Engineer: The target is UPF0751 protein DSY4013 from Desulfitobacterium hafniense: MRIAIVGGQNHNQETYGKLLGKTGRVEIHFYDGIPKKHNKRNLEKLIKDVDLVIVILGACSHASMWDTKKAAKKCHKEVLFSRGIGISSIVKQIAGKLAYTA

The starting design is a 91-residue minibinder: SPNDFLGAHIAYLQEQLNRAKAAGDRRALRELLRDGKRNLREVLGYRAKLRAKMRKYPGKVTREDREELAELTSAVRFLRRLIRDAKAALA

A model of the two together, with the target as the first chain:
């Protein structure tokens, strides 16, 4: 399962890999929640290639959330919202999706 | 959820404002004010671009365009209220 985390920090990728290795094969891709022109193209390409999008509400601007909404709708991708930036909470949401779709 | 990408963000920001006010957390209030002003400028920019597109090609305005305009307008209204409330709490 390939997952995009919008508003997440890519320095946490190793921690996600360790925690999610217990729940199955998962690839985590991070997208900065701060909008830039090149980020718009990269966001759409990223979302096209993933199975699930998770948006961290505290780490995204309205513009980044708007761009994510449009890209996810265009690519027919499911979006989940996380109120916390805590890795444990996000890992629980991912594990729930893996158990449901296994 | 089909429900409201911007609505989820609005609910989150309202909760943060309420917490900061209840705690008397002036740093959080200043951050909300600064971030609210930045978000308002971004949303106004998106809305201005959408309105300009709709005026230039009025025969091509879709239901989706109207829904997007309504969502952006709701966000502007909320962000102006958030900014006003954060300023009042800091006074």
């Amino acid at each position: 399962m390939r997952i995009a985390i919008v508003g997440g920090q890519n320095h946490n990728q190793e921690t996600y890999g360790k925690l999610l290795g217990k729940t199955g094969r998962v690839e985590i891709h991070f997208y900065d929640g701060i909008p830039k022109k090149h980020n718009k193209r990269n966001l759409e390409k990223l979302i096209k290639d993933v199975d699930l999008v998770i948006v961290i509400l505290g780490a995204c601007s309205h513009a980044s959330m708007w761009d994510t909404k449009k890209a996810a709708k265009k690519c027919h991708k499911e979006v989940l919202f996380s109120r916390g930036i805590g890795i444990s909470s996000i890992v629980k949401q991912i594990a729930g999706k893996l158990a449901y779709t296994a | 959820s089909p429900n409201d990408f911007l609505g989820a963000h609005i609910a989150y920001l309202q909760e943060q404002l309420n917490r900061a006010k209840a705690a008397g957390d002036r740093r959080a209030l200043r951050e909300l004010l600064r971030d609210g002003k930045r978000n308002l400028r971004e949303v106004l920019g998106y809305r201005a671009k959408l309105r300009a597109k709709m005026r230039k090609y009025p025969g091509k305005v879709t239901r989706e365009d109207r829904e997007e305009l309504a969502e952006l307008t709701s966000a502007v209204r909320f962000l102006r209220r958030l900014i006003r409330d954060a300023k009042a709490a800091l006074a």

What does the site look like?

Analyst: On the target, helical H62, A63, M65 and W66 lie near lysines K69, K70 and K73. Strands supply V79 and F81, and loops add P35, L57, S61 and R83. Every structure and binding outcome here is a computed prediction, not a measurement.

Engineer: The start is our first incumbent. Does F5I+L72I favour or disfavour binding?

Analyst: It is predicted to do neither, so the incumbent stays. Both mutations keep hydrophobic side chains, in helices 1 and 3. Neither design has a reliable placement on the target, so their contacts are unknown.

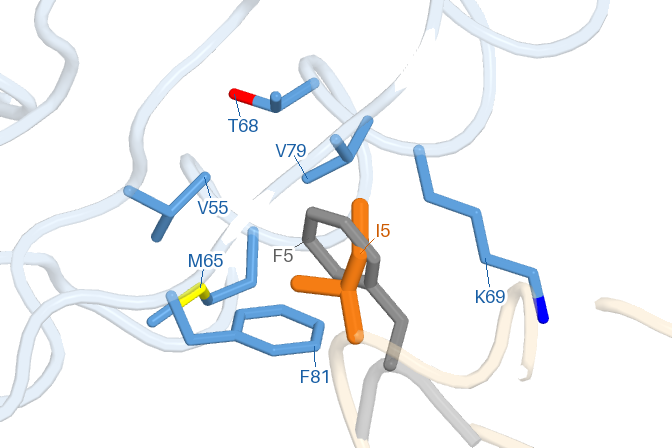
F5I near target M65, V79 and F81, with the old side chain gray, the new one orange and target residues blue. Here and below, any dashes link polar atoms that lie close in one sampled model; only those that persist from model to model count as bonds in the text.

Engineer: What happens to binding with A8G+E42Y+Y46I?

Analyst: Predicted binding decreases. Helix 1 loses a methyl group, while helix 2 trades an acid for a ring and a ring for a branched chain. Placement remains uncertain, leaving the cause open.

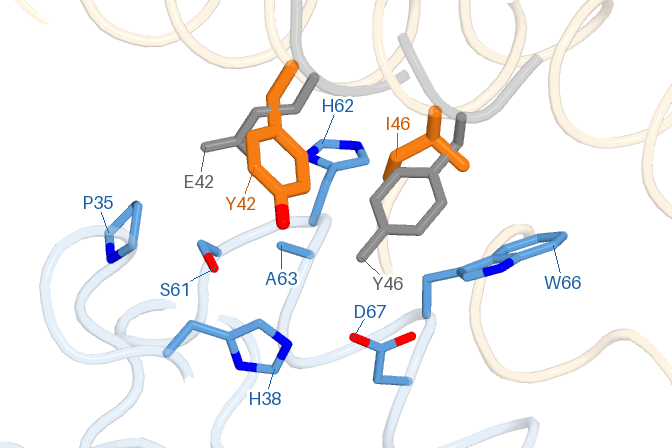
Y46I and E42Y near target S61, A63 and W66.

Engineer: State whether F5Y+L6Y+E42V is favourable or unfavourable.

Analyst: Unfavourable, by prediction. Helix 1 gains tyrosine hydroxyls and helix 2 loses a charge, but there is no trustworthy pose to explain the decline.

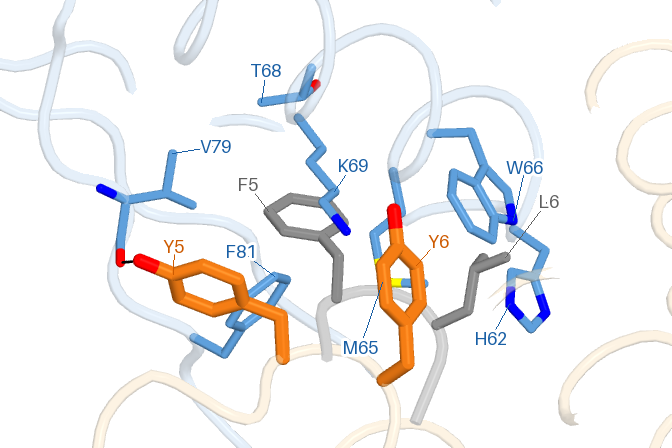
F5Y and L6Y near target H62, W66 and F81.

Engineer: Comment on whether F5E+E68Y favours binding.

Analyst: It disfavours modelled binding. An aromatic becomes an acid in helix 1, and the reverse happens in helix 3. Again the docking is too uncertain to interpret.

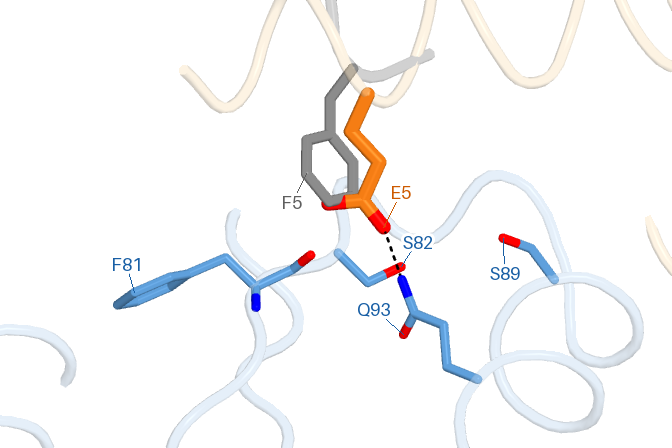
F5E near target F81 and S82, with the old binder laid onto the new pose.

Engineer: If I introduce A8I, what happens?

Analyst: Predicted binding increases greatly, making this the incumbent. The binder now has a well-defined pose, with I8 in helix 1 resting against target L57 and F81. Isoleucine probably fills a hydrophobic space that alanine is too short to reach.

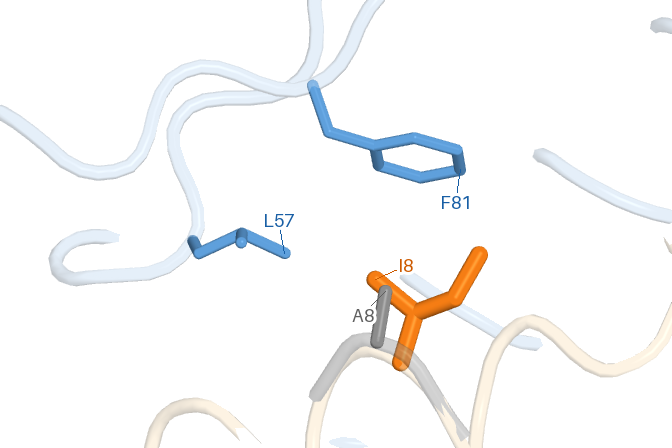
A8I beside target L57 and F81.

Engineer: Is adding V76I favourable or unfavourable?

Analyst: Neither; it looks neutral in the prediction and is not kept. This helix 3 position has no lasting target contact with either side chain, which may be why an extra carbon matters little.

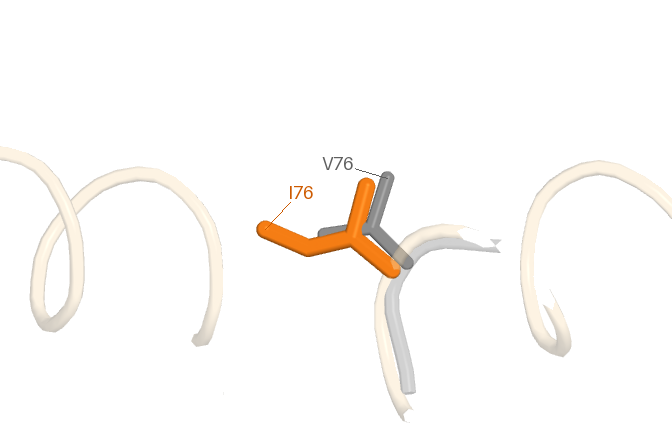
V76I, with no target residue close enough to draw.

Engineer: Does Y12L+E42S+L79V favour or disfavour binding?

Analyst: It strongly disfavours predicted binding. In the incumbent, Y12 lies against target L57, G58 and R83, binder E42 hydrogen-bonds to target S61 and the A63 backbone, and binder L79 meets target H62. With a side chain shortened in each helix, the pose becomes unreliable, though no single mutation can be blamed.

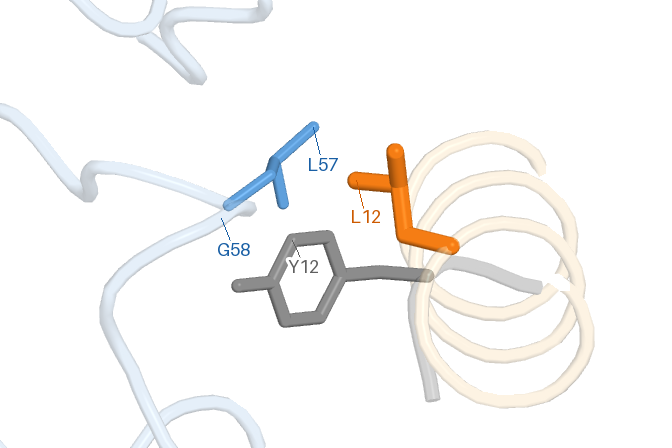
Y12L near target L57 and G58, with the old binder laid onto the new pose.

Engineer: What does H9Q+Y46K do to binding?

Analyst: Computed binding decreases sharply. In helix 1, Q9 keeps histidine's hydrogen bonds to target H62 and the C60 backbone, but loses the bond to the L57 backbone and the packing against L57 and S61. In helix 2, K46 replaces tyrosine's hydrogen bond to target D67 with a salt bridge, but gives up target W66 and approaches the like charge of target K40. Either ring may supply a fit that a flexible chain cannot.

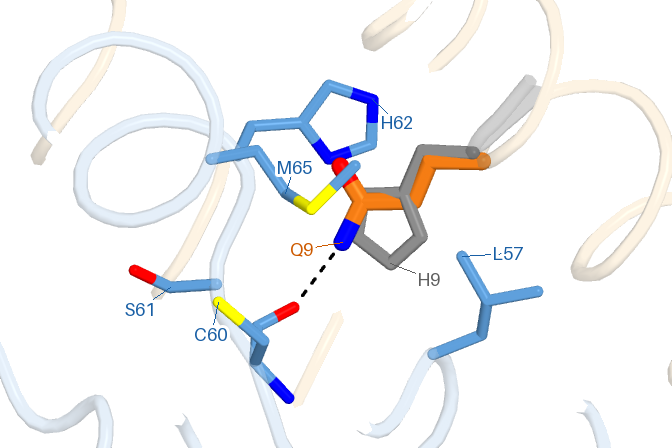
H9Q among target L57, C60, H62 and M65.

Engineer: State whether L13H+E42A+E71Y is favourable.

Analyst: Very unfavourable, as modelled, and the pose shifts. Binder position 13 only grazes the target either way. Binder A42 touches target P35 but lacks glutamate's hydrogen bonds. In helix 3, Y71 retains contact with target W66 and reaches target H62, at the cost of a salt bridge to target K69. The new contacts apparently fail to compensate.

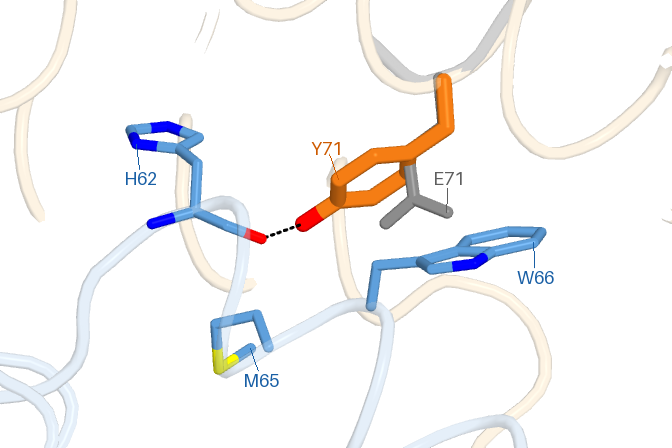
E71Y near target H62, M65 and W66, with the old binder laid onto the new pose.

Engineer: Comment on whether N3W+L6F+E15Q favours binding.

Analyst: It disfavours predicted binding. The binder's loop residue W3 adds packing against target A72, K73 and V79, and binder F6 meets target H62 and W66 as leucine does. However, Q15 in helix 1 forfeits the salt bridge to target R83, and binder E42 loses its hydrogen bonds. Such losses may outweigh the added surface.

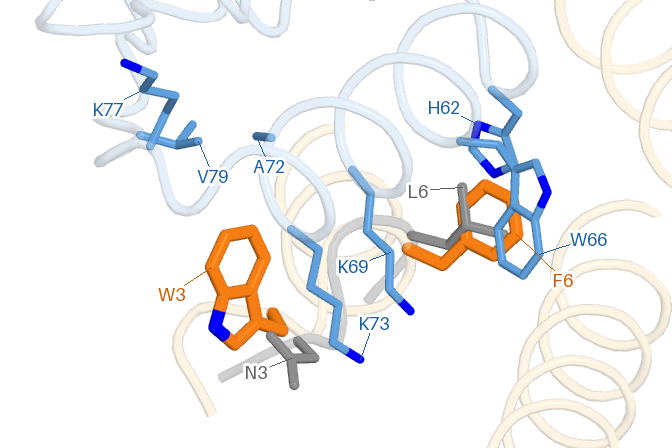
N3W and L6F near target H62, W66, K73 and V79.

Engineer: What happens with Y12N+E42W?

Analyst: Expected binding falls steeply, and no dependable pose remains. Asparagine may be too small to cover target L57, G58 and R83, or tryptophan may crowd target S61 and A63. This round cannot separate the two.

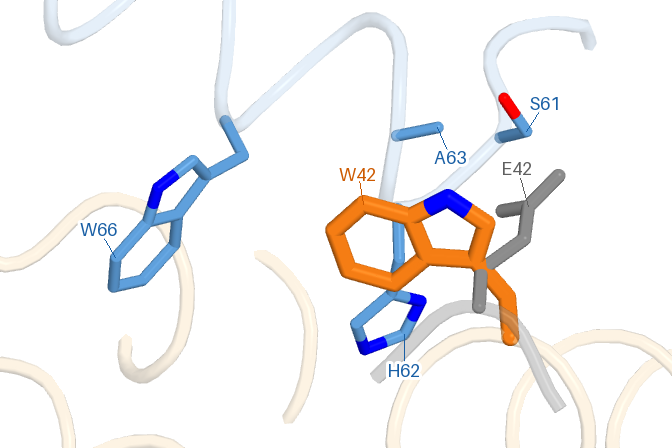
E42W near target S61, H62, A63 and W66.

Engineer: Is I10M+E42S+E68D favourable or unfavourable?

Analyst: Slightly favourable in the prediction, so all three join the incumbent. Binder position 10 still only brushes target H62, and binder S42 gives up glutamate's hydrogen bonds. In helix 3, D68 keeps its contacts with target W66 and K70 and adds a salt bridge to K69, while binder E64 also pairs with target K70. Better charge pairing may help, though no mutation is isolated. Tolerance of E42S here suggests that Y12L or L79V matters more in the earlier triple.

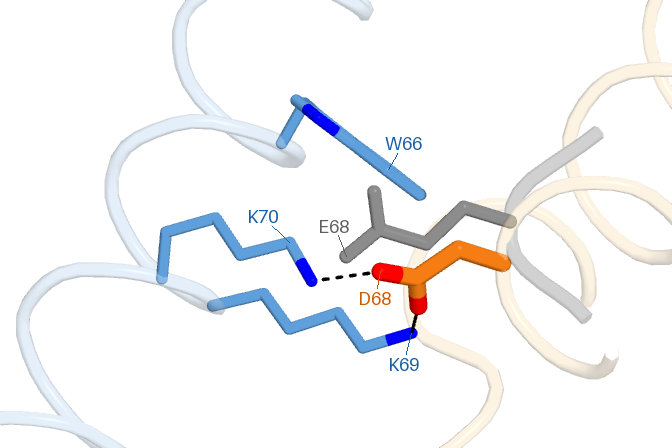
E68D beside target W66, K69 and K70.

Engineer: Does E31R+L79D favour or disfavour binding?

Analyst: It favours predicted binding, and both mutations carry forward. Position 31 in helix 2 has no stable target contact before or after. In helix 3, D79 hydrogen-bonds to target H62, where leucine only packs. A polar partner plausibly suits that imidazole, although a contribution from E31R cannot be excluded.

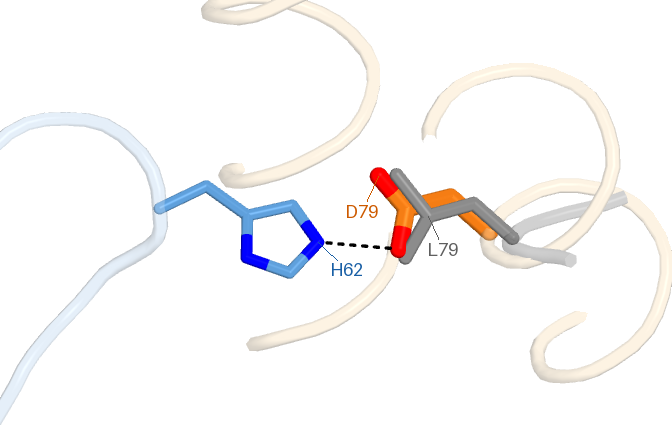
L79D beside target H62.

Engineer: If I introduce F5M, what happens to binding?

Analyst: Modelled binding decreases slightly, so F5 stays. Both side chains reach from helix 1 to target M65, T68, K69, V79 and F81. The rigid ring probably fills this largely hydrophobic patch a little better than flexible methionine.

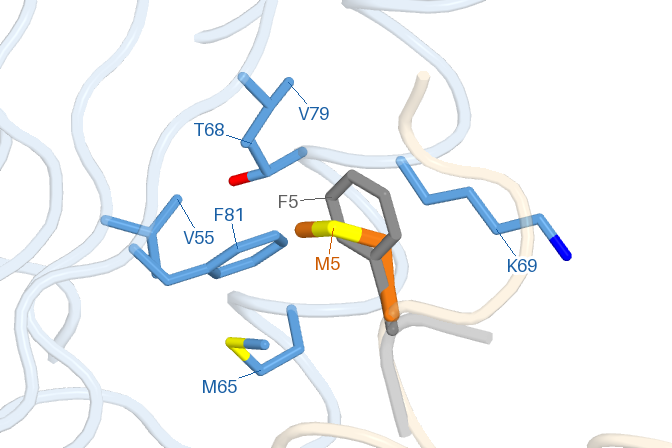
F5M among target M65, T68, K69, V79 and F81.

Engineer: State whether P2S is favourable or unfavourable.

Analyst: Neither; it is predicted to be neutral, and the incumbent stands. The binder's loop proline only skims target F81, and serine makes no persistent contact, so there seems little to lose.

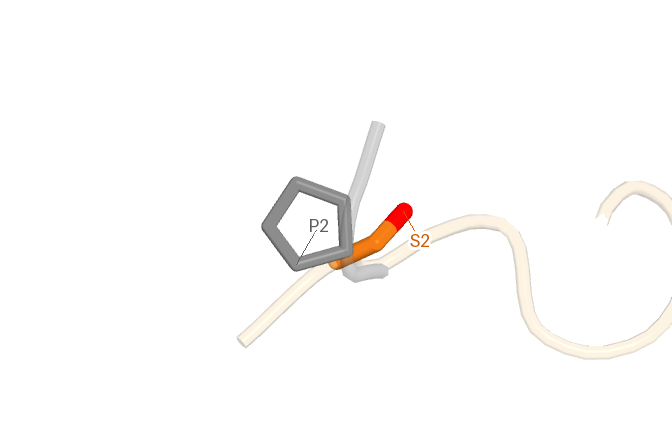
P2S, with no target residue near enough to show.

Engineer: Comment on whether D79N favours binding.

Analyst: It leaves computed binding about level, so D79 remains. Asparagine also hydrogen-bonds to target H62, suggesting that this bond matters more than the negative charge.

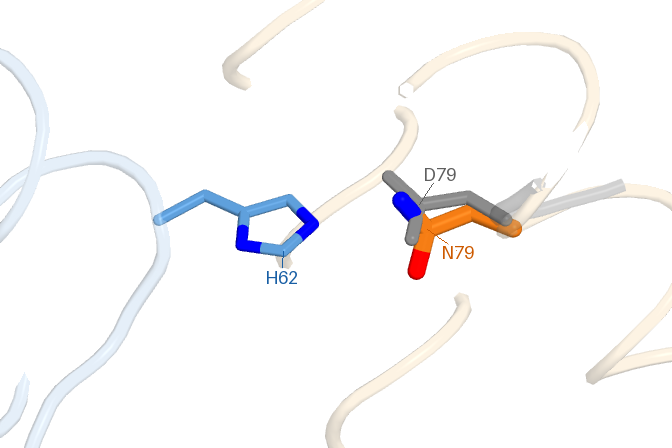
D79N beside target H62.

Engineer: What happens to binding with I8M?

Analyst: Predicted binding stays put, and I8 is retained. Methionine lies against target L57 and F81 as isoleucine does. The position seems to need enough hydrophobic bulk, with some freedom of shape.

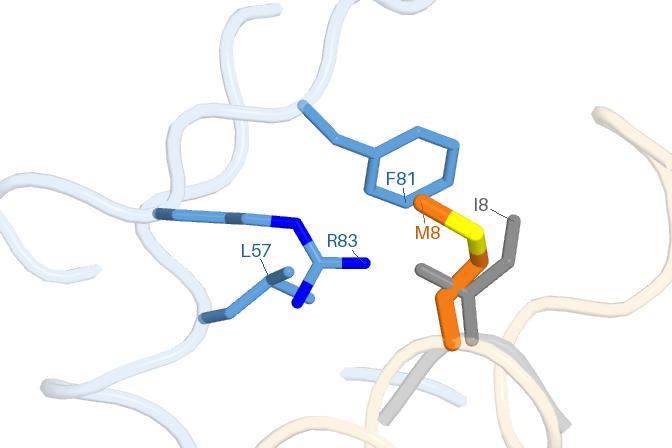
I8M near target L57, F81 and R83.

Engineer: Is L6Y+D68I+D79T favourable or unfavourable?

Analyst: Strongly unfavourable, by prediction, and the pose becomes uncertain. Tyrosine may crowd the space where binder L6 meets target H62 and W66. Isoleucine cannot form salt bridges with target K69 and K70, and threonine may miss the hydrogen bond to target H62. Any of these could contribute.

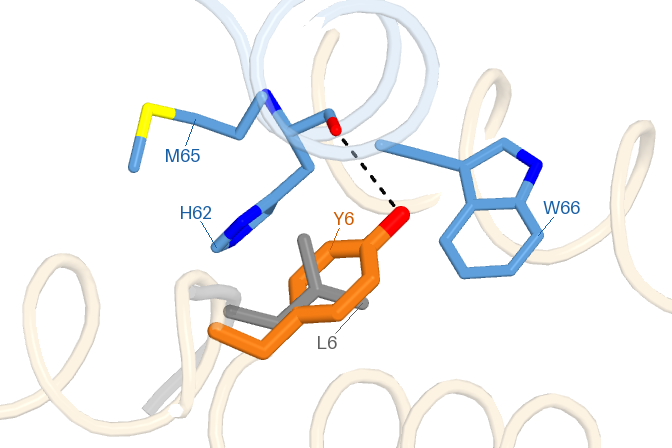
L6Y near target H62, M65 and W66.

Engineer: Does G7A favour or disfavour binding?

Analyst: It does neither in the model and is not kept. Alanine generally suits a helix better than glycine, but neither residue holds a target contact from this spot in helix 1.

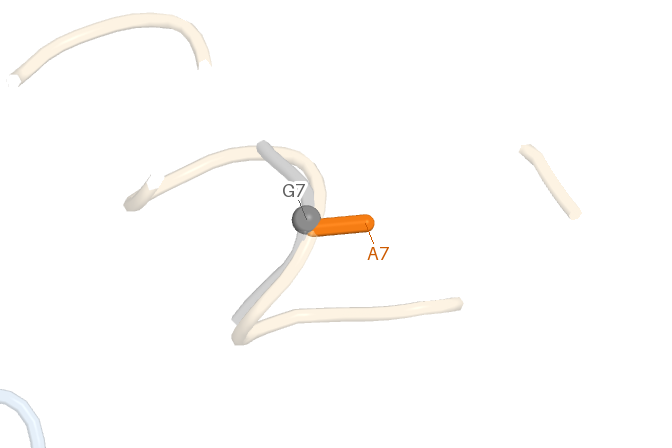
G7A, with no target residue within drawing range.

Engineer: Which design is best overall?

Analyst: The one carrying A8I+I10M+E31R+E42S+E68D+L79D, which ranks far above the start and has a confidently predicted interface.

Its sequence is: SPNDFLGIHMAYLQEQLNRAKAAGDRRALRRLLRDGKRNLRSVLGYRAKLRAKMRKYPGKVTREDREDLAELTSAVRFDRRLIRDAKAALA

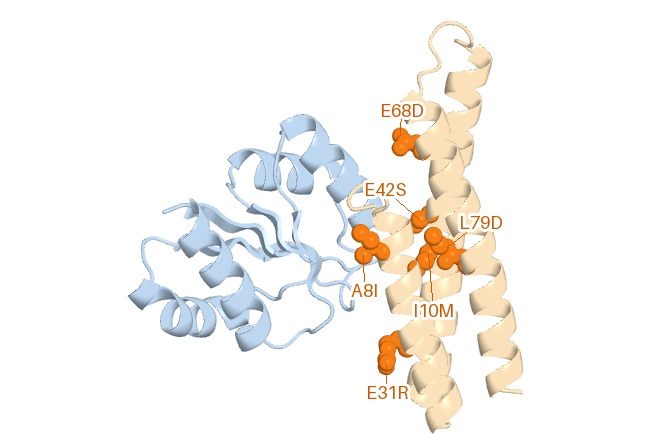
The whole final complex, with the target pale blue, the binder pale orange and side chains that differ from the start as orange spheres.

Engineer: What does this target want from a binder?

Analyst: The predictions favour a helix 1 that covers the hydrophobic patch around target L57, M65, V79 and F81. The clearest evidence is for isoleucine or methionine at binder position 8, with phenylalanine slightly preferred to methionine at 5. Alongside them, binder H9 hydrogen-bonds to the target backbone, binder Y12 covers target L57 and G58, and binder E15 pairs with target R83.

Around target W66, the favoured design packs binder L6, Y46 and L72. It presents acids at binder positions 64, 68 and 71 to the target's lysines, and a hydrogen-bonding side chain at 79, aspartate or asparagine, to target H62.

The predictions argue against alanine at binder position 8 and, less certainly because the mutations come in groups, against replacing the rings at 9, 12 and 46, enlarging 6, or removing the acids at 15, 68 and 71. Changes at binder positions 2, 7 and 76, which scarcely meet the target, make little predicted difference.